# Questions on an antibody Fv and a bacterial lipoyl-binding domain

Target, a lipoyl-binding domain-containing protein from Bacteria: MPDLKLAFTAEELGAEKGLLVKWEKELGDWVRKHEVIAICQTNGRKISLKAPVQGVLQKILVEANAYFDAGTVLGILRTVMGGT

Starting antibody Fv, each chain numbered sequentially as shown: VH: QVQLLESGGKLVKPGGSLRLSCAASGFTFSDYAMIWIRQAPGKGLEWISYISADGRAPIYADSLMGRFTISRDNAKNSLYLQMNSLRTEDTAVYYCARKDRRRIDGGVLVLILDHWGQGTLVTVSS VL: DIVMTQSPLSLPVTPGEPASISCRSSQSVQTSSGNNYLEWYLQKPGQSPQLLIYLASNRASGVPDRFSGSGSGTDFTLKISRVEAEDAGVYYCMQSLSLPFTFGGGTKVEIK

A model of the two together, with the target as the first chain:
Amino acid sequence: MPDLKLAFTAEELGAEKGLLVKWEKELGDWVRKHEVIAICQTNGRKISLKAPVQGVLQKILVEANAYFDAGTVLGILRTVMGGT
Amino acid sequence: QVQLLESGGKLVKPGGSLRLSCAASGFTFSDYAMIWIRQAPGKGLEWISYISADGRAPIYADSLMGRFTISRDNAKNSLYLQMNSLRTEDTAVYYCARKDRRRIDGGVLVLILDHWGQGTLVTVSS
Amino acid sequence: DIVMTQSPLSLPVTPGEPASISCRSSQSVQTSSGNNYLEWYLQKPGQSPQLLIYLASNRASGVPDRFSGSGSGTDFTLKISRVEAEDAGVYYCMQSLSLPFTFGGGTKVEIK
């Protein structure tokens, strides 16, 4: 299965920048589809980064308390078909 | 006091199978991801397999070609490596290691191998 | 996978002299916050590896201050200001940015 880039589109973010407040998952954690991986903030409102499919959090590129632009890759999810 | 102890290494013929164990003590085993790393004689360290704390996310080095299976039993504080279709190039000392889950100031996770076992020798020879 | 390359392969050192070991990665191991996910391990003869340096420049607990790490992005250095006999062994760098974690080929430090 391919690696999936975790990012907000400009439409999803609704702003030029977001703040990564905290990661709810650690590198190497299993995540379920729709599970919250990170909490972010934009223009004073909370927005959650959610897993679009199940997999393993393989890389973290934007750490907590860091700003990011729309489209910035925040992390990499290794997708896994039929995980046990 | 964190301790990791590998066992099960022995001489095996090519094509054979072997199961390695890693016994953990001195910490809450179920909170930590675990890694198998091997070292062929006179060679460097090679990462071979990773498993998440809950056992649901096994990851393998491509070089294994599906021949090894990592697993864990959190009730027994034990990590396992099932090795099948063994080849002479699998001859190595096999280490288990713990992935650190500590956080540093500012919320950055320290992703390190802070504790390693003593290793167990697997020899694959005719 | 991120490939880690160390130099030199072997480093004979007279006790009391400095030592310097280089590590390069095929991709940046630095995050947007500037943290470099690069560790150094020492494997003494007959022992398992032990952590020396994490996040490129932080000494692990109990590691003497004669060990220092520096560098960023793709180029990293471990220095020992005055080598002691107990420092003999093989030094490995490892990147911890991306799974799978990957090691350099090692640098054997020998005390003359």

Structures and outcomes here are all computed, not measured: each verdict on binding rests on how a structure prediction model judges the interface.

1. Begin with light-chain L97, in CDR-L3, whose oily side chain lies against K59 of the target. The replacement is L97Y, which brings in a larger, aromatic side chain with a hydroxyl group. How would you classify its effect on interface affinity: enhancing, neutral or detrimental? Detrimental, by a wide margin, in the prediction. The model no longer settles on a trustworthy placement for the complex, so there are no new contacts to read. Perhaps the tyrosine is simply too bulky for this spot. The starting design remains the reference.

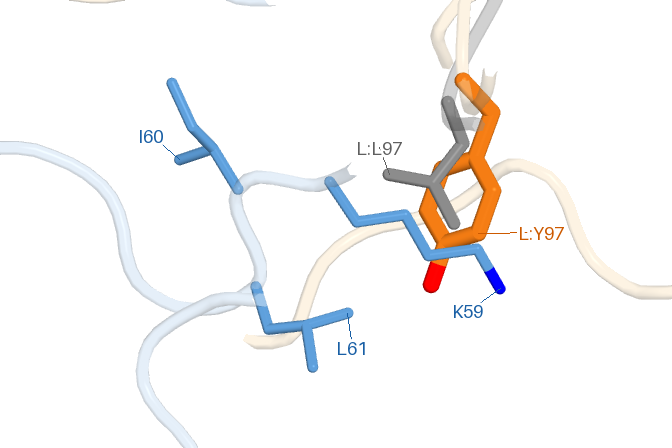
Light-chain L97Y near target residues K59, I60 and L61, with the old side chain in gray, the new one in orange and the target's residues in blue. Here and below, any dashes link polar atoms that lie close in one sampled model; some don't hold up in repeat predictions, and the text doesn't count them.

2. Now heavy-chain A33, in CDR-H1. It has no steady contact with the target, though the acidic residues E26 and D29 lie nearby. Replace it with lysine, A33K. In which direction does that push binding? Upward, the model predicts, and plainly so. K33 forms salt bridges with the target's E26 and D29 and lies against G28, while light-chain L99 gains packing on Q58. The likely reason is charge: a positive side chain now meets two negative ones. A33K is carried forward, and this variant becomes the reference.

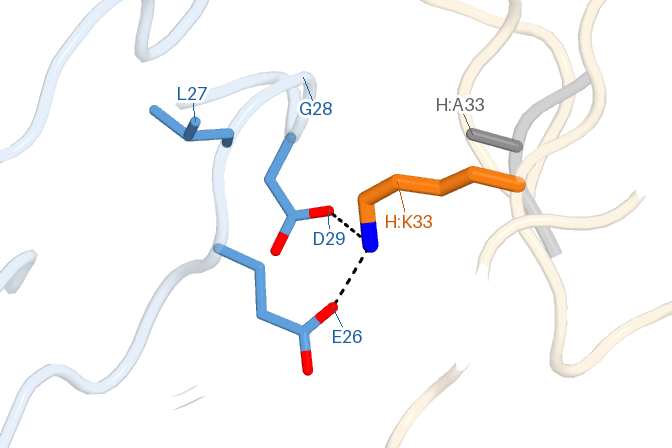
Heavy-chain A33K with target residues E26, L27, G28 and D29.

3. Heavy-chain A57, in CDR-H2, rests its small side chain on W30 and V56 of the target. The replacement A57S is nearly the same size but polar. Does this variant weaken or strengthen the binder's association with the target? Neither, according to the prediction; it comes out about level. S57 keeps only a light touch on W30, and its packing on V56 is gone. Presumably the alanine's small contact contributes little, so little is lost with it. The reference stands.

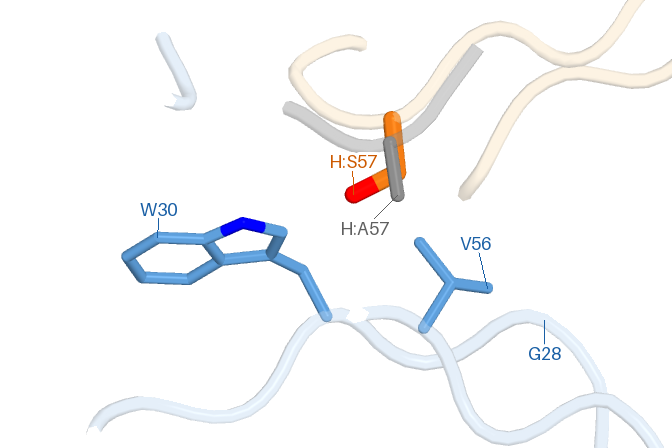
Heavy-chain A57S with target residues G28, W30 and V56.

4. Light-chain Q27, in CDR-L1, grazes K59 of the target and does no more. Q27D puts a negative charge near that positive lysine. True or false: this variant would outperform the reference in binding the target? False; the two are predicted to tie. D27 has no steady contact with the target at all. Opposite charges might be expected to help, but no salt bridge appears in the model, which may be why nothing is gained. The reference is unchanged.

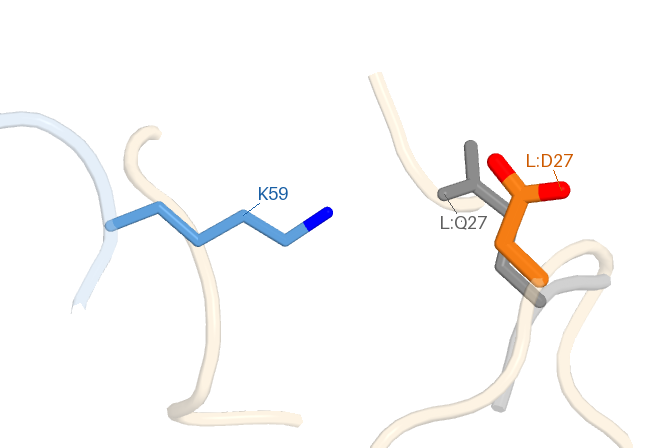
Light-chain Q27D with target residue K59.

5. Light-chain S32, also in CDR-L1, pairs with L61 of the target through a hydrogen bond from backbone to backbone. The replacement is S32D. Suppose I'm tempted to drop it from the panel: would that mean missing a better binder? No, drop it; predicted binding declines clearly. The backbone bond to L61 survives, and D32 now lies against V62. Elsewhere, heavy-chain K33 trades its packing on G28 for a hydrogen bond to the backbone of L27. A plausible reason is that a charged side chain sits poorly against oily V62. The reference holds.

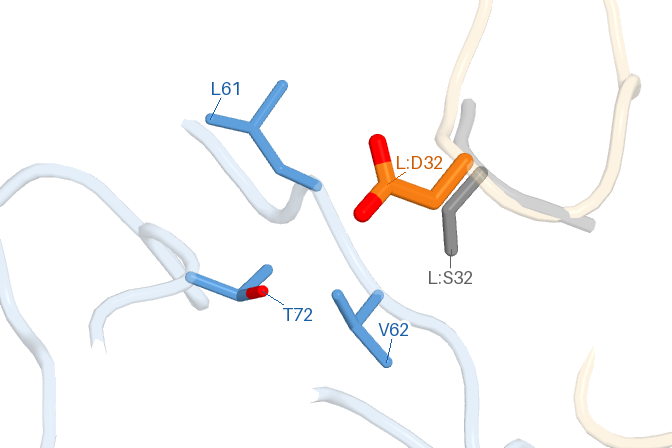
Light-chain S32D with target residues L61, V62 and T72.

6. Heavy-chain G106, in CDR-H3, has no side chain, and in the reference it makes only slight contact with the target's A64 and N65. G106H adds a sizeable ring. Is the effect on affinity enhancing, neutral or detrimental? Neutral, in the model's estimate. H106 makes the same slight contact with A64 and N65 as the glycine did. The added ring seems to find nothing new to hold, and it costs nothing either. The reference keeps its glycine.

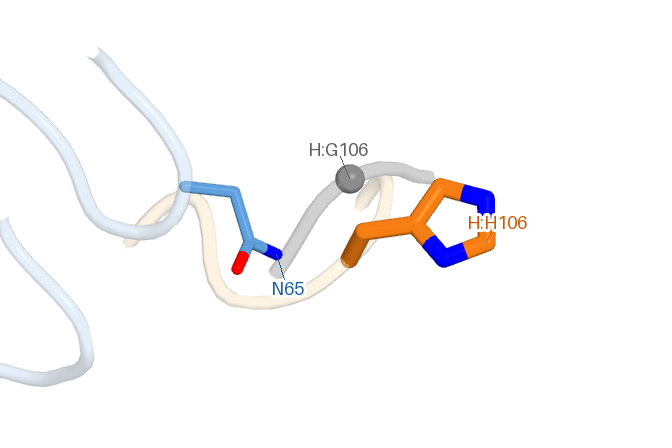
Heavy-chain G106H with target residue N65.

7. Return to light-chain Q27 and its faint contact with the target's K59. This time the replacement is Q27R, longer and positively charged. Which way does binding go? Downward, and steeply, in the prediction. R27 has no steady contact with the target, so the contacts alone don't account for so large a drop. One inference is repulsion: arginine and K59 carry the same charge, whereas the aspartate tried here earlier did not and came out level. The reference stays.

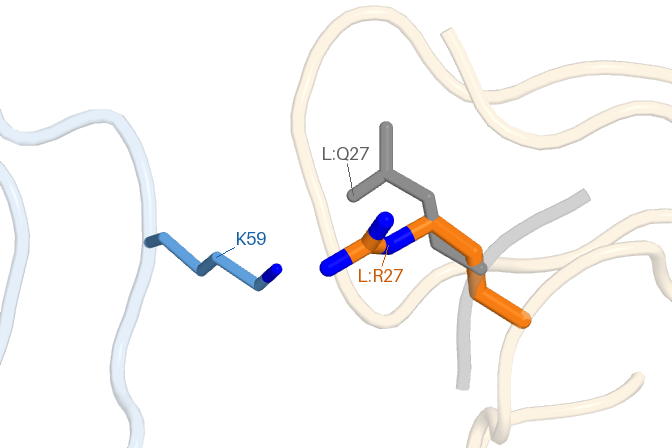
Light-chain Q27R with target residue K59.

8. Heavy-chain R102, in CDR-H3, has no steady contact with the target. R102K swaps one positive side chain for another, somewhat smaller. Does this variant weaken or strengthen the association? It strengthens it, and by a large predicted margin. Yet K102 doesn't touch the target either. Small shifts appear elsewhere: heavy-chain Y50 moves its hydrogen bond from the backbone of L27 to that of G28, and heavy-chain V108 lies against E63. These contacts don't really explain the size of the gain. R102K joins A33K in the new reference.

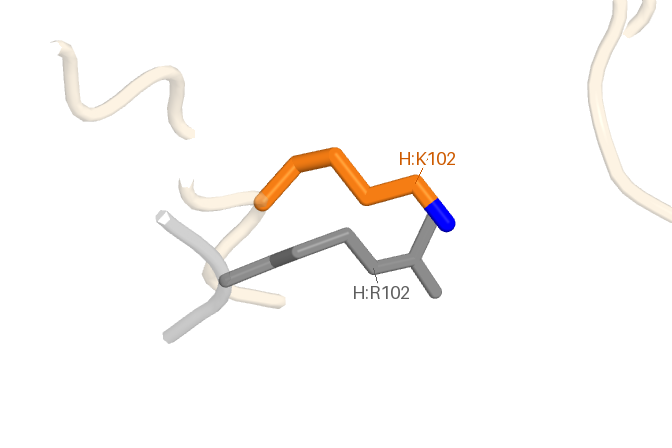
Heavy-chain R102K, with no target residue close enough to be drawn.

9. Light-chain L97 comes up again, still packed against the target's K59. L97I keeps the size and oiliness and changes only the branching. True or false: the variant would outperform the reference? False; a tie is predicted. I97 lies against K59 just as leucine does, and the similar size and character probably explain the similar result. The reference keeps its leucine.

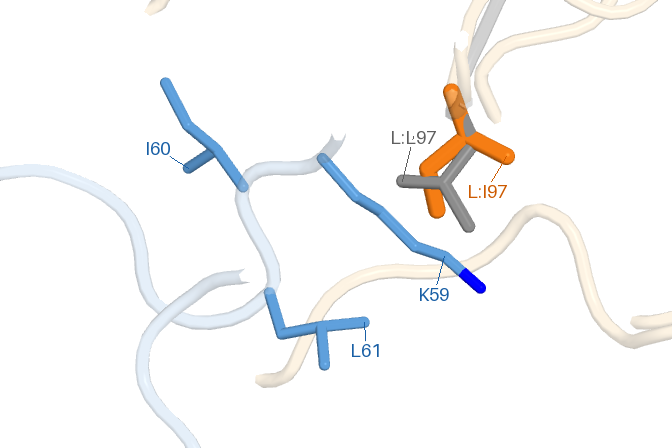
Light-chain L97I with target residues K59, I60 and L61.

10. Light-chain Y37, in CDR-L1, both hydrogen-bonds to and packs against E63 of the target. Y37L removes the hydroxyl and the ring together. If we leave this variant out, do we miss a better binder? No, leave it out; predicted binding falls a long way. L37 has no steady contact with the target. Heavy-chain D62 gains a salt bridge with R78, and light-chain S32 gains packing on V62, but neither makes up the loss. Leucine cannot hydrogen-bond to E63 through its side chain, which likely matters here. The reference stands.

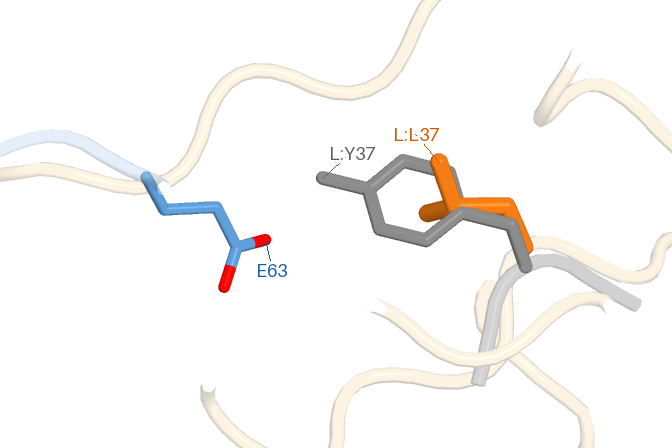
Light-chain Y37L with target residue E63.

11. At light-chain S32, with its backbone bond to the target's L61, the next replacement is S32M, long, flexible and oily. Enhancing, neutral or detrimental? Neutral, the model predicts. The backbone bond remains, and M32 adds packing on V62 and F68. Oily meets oily, which may be why methionine is tolerated where aspartate was not, but the extra contact brings no predicted gain. The reference is kept.

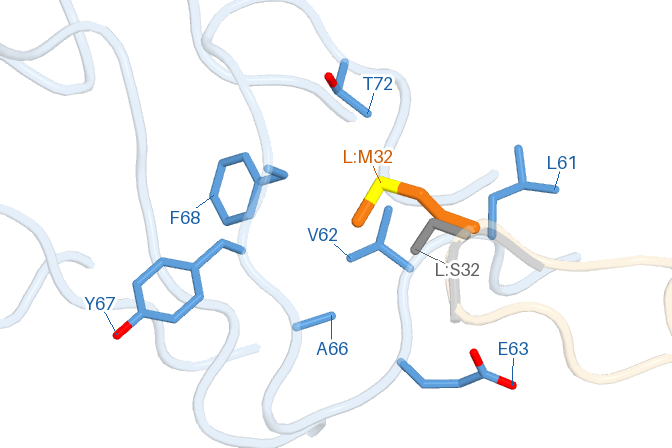
Light-chain S32M with target residues L61, V62, E63, A66, Y67, F68 and T72.

12. Heavy-chain L111, in CDR-H3, packs against L27 of the target. L111F offers a larger, aromatic side chain. In which direction does binding move? Sharply downward, by the prediction. F111 only brushes L27. Around it, heavy-chain K33 loses its packing on G28 and light-chain L99 its packing on L27, while the salt bridge to E26 passes from heavy-chain R101 to K99. The bulkier ring probably fits this place badly and disturbs its neighbors. The reference stays put.

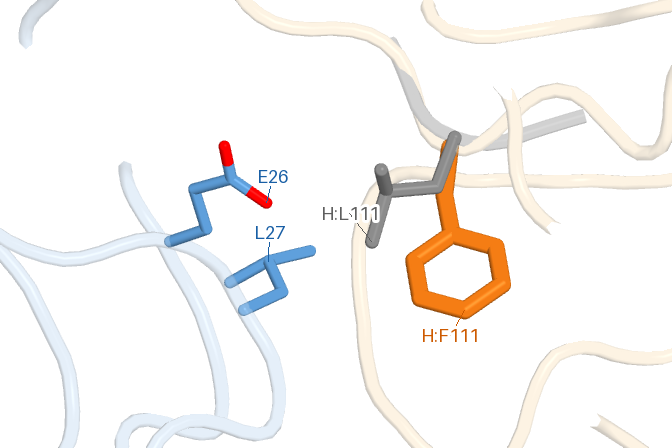
Heavy-chain L111F with target residues E26 and L27.

13. Heavy-chain Y50, in CDR-H2, packs on the target's G28 and hydrogen-bonds to its backbone. Y50K exchanges the aromatic ring for a flexible, charged chain. Is the association weaker or stronger? Much weaker, in the model's view. K50 hydrogen-bonds to the backbone of L27 instead. New salt bridges form, heavy-chain D62 with R78 and heavy-chain K99 with E26, but K33 no longer packs on G28, nor light-chain L99 on L27. Losing the tyrosine's broad ring is a likely cause. The reference is unchanged.

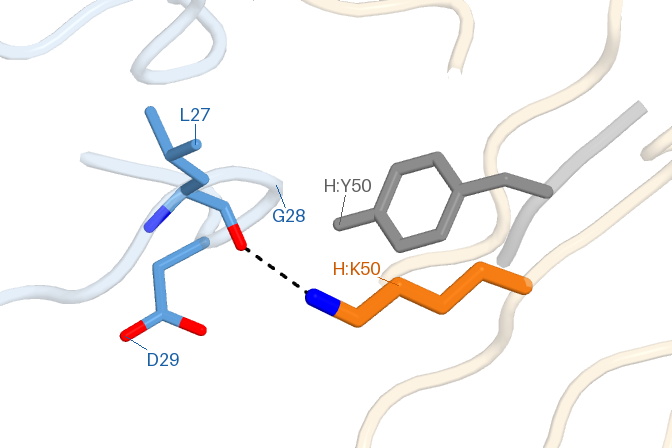
Heavy-chain Y50K with target residues L27, G28 and D29.

14. Once more to light-chain L97, against the target's K59. L97V is still oily, but smaller. True or false: it would outperform the reference? False; it is predicted to underperform, plainly though not drastically. V97 still packs on K59, so the list of contacts doesn't show the loss. Size offers a guess: valine is smaller than leucine or isoleucine and may fill the space less well. The leucine stays.

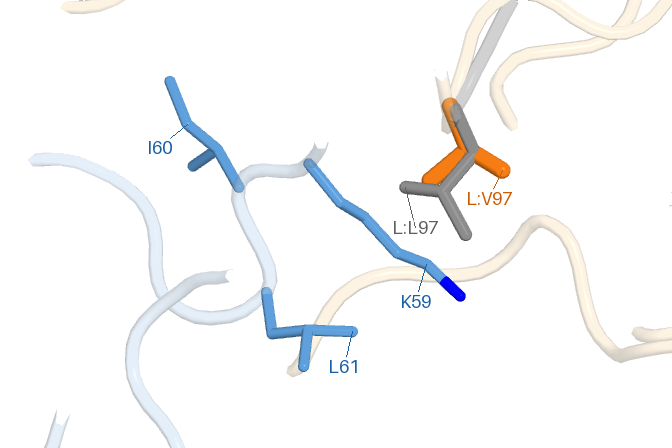
Light-chain L97V with target residues K59, I60 and L61.

15. Last, light-chain S32 again, its backbone bonded to that of the target's L61. S32F brings a large aromatic ring. Would dropping this variant cost us a better binder? No; it is predicted to bind about the same. The backbone bond persists, and F32 packs on L61, V62 and T72. As with methionine, an oily side chain is accepted here, and more contact does not mean a better prediction. The reference stands.

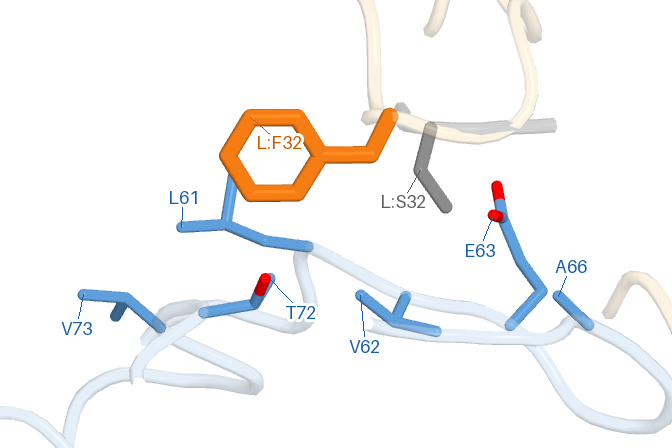
Light-chain S32F with target residues L61, V62, E63, A66, T72 and V73.

The best design overall is therefore the starting Fv with heavy-chain A33K + R102K, predicted to bind far better than the start: VH: QVQLLESGGKLVKPGGSLRLSCAASGFTFSDYKMIWIRQAPGKGLEWISYISADGRAPIYADSLMGRFTISRDNAKNSLYLQMNSLRTEDTAVYYCARKDRKRIDGGVLVLILDHWGQGTLVTVSS VL: DIVMTQSPLSLPVTPGEPASISCRSSQSVQTSSGNNYLEWYLQKPGQSPQLLIYLASNRASGVPDRFSGSGSGTDFTLKISRVEAEDAGVYYCMQSLSLPFTFGGGTKVEIK

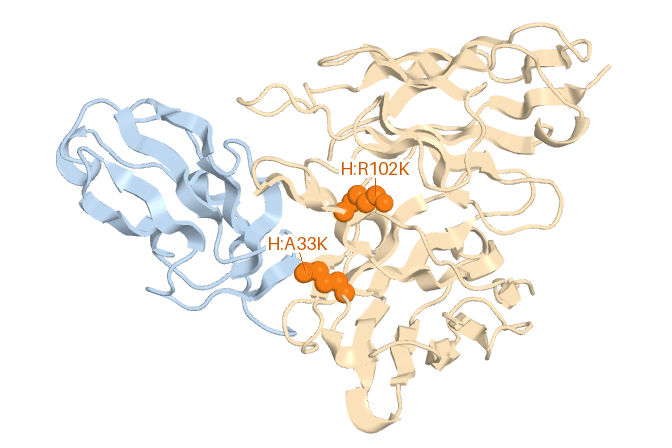
The whole final complex, target in pale blue and binder in pale orange, with the side chains that differ from the start as orange spheres.

What, then, does this target want from a binder? The predictions favor a positive side chain at heavy-chain 33, facing the target's acidic E26 and D29. They favor tyrosine at heavy-chain 50, against G28, and at light-chain 37, where it hydrogen-bonds to E63; lysine at the first and leucine at the second both cost a great deal. At heavy-chain 111, leucine suits L27 and phenylalanine does not. At light-chain 97, beside K59, leucine or isoleucine serves, valine falls short and tyrosine fails badly.

Other places are more forgiving. Light-chain 32 accepts serine, methionine or phenylalanine, but aspartate is best avoided. Light-chain 27 takes glutamine or aspartate, but not arginine near K59. Heavy-chain 57 and 106 each tolerate the one replacement tried. Lysine at heavy-chain 102 is strongly favored over arginine, but since it touches nothing on the target, treat that as an observation still lacking an explanation.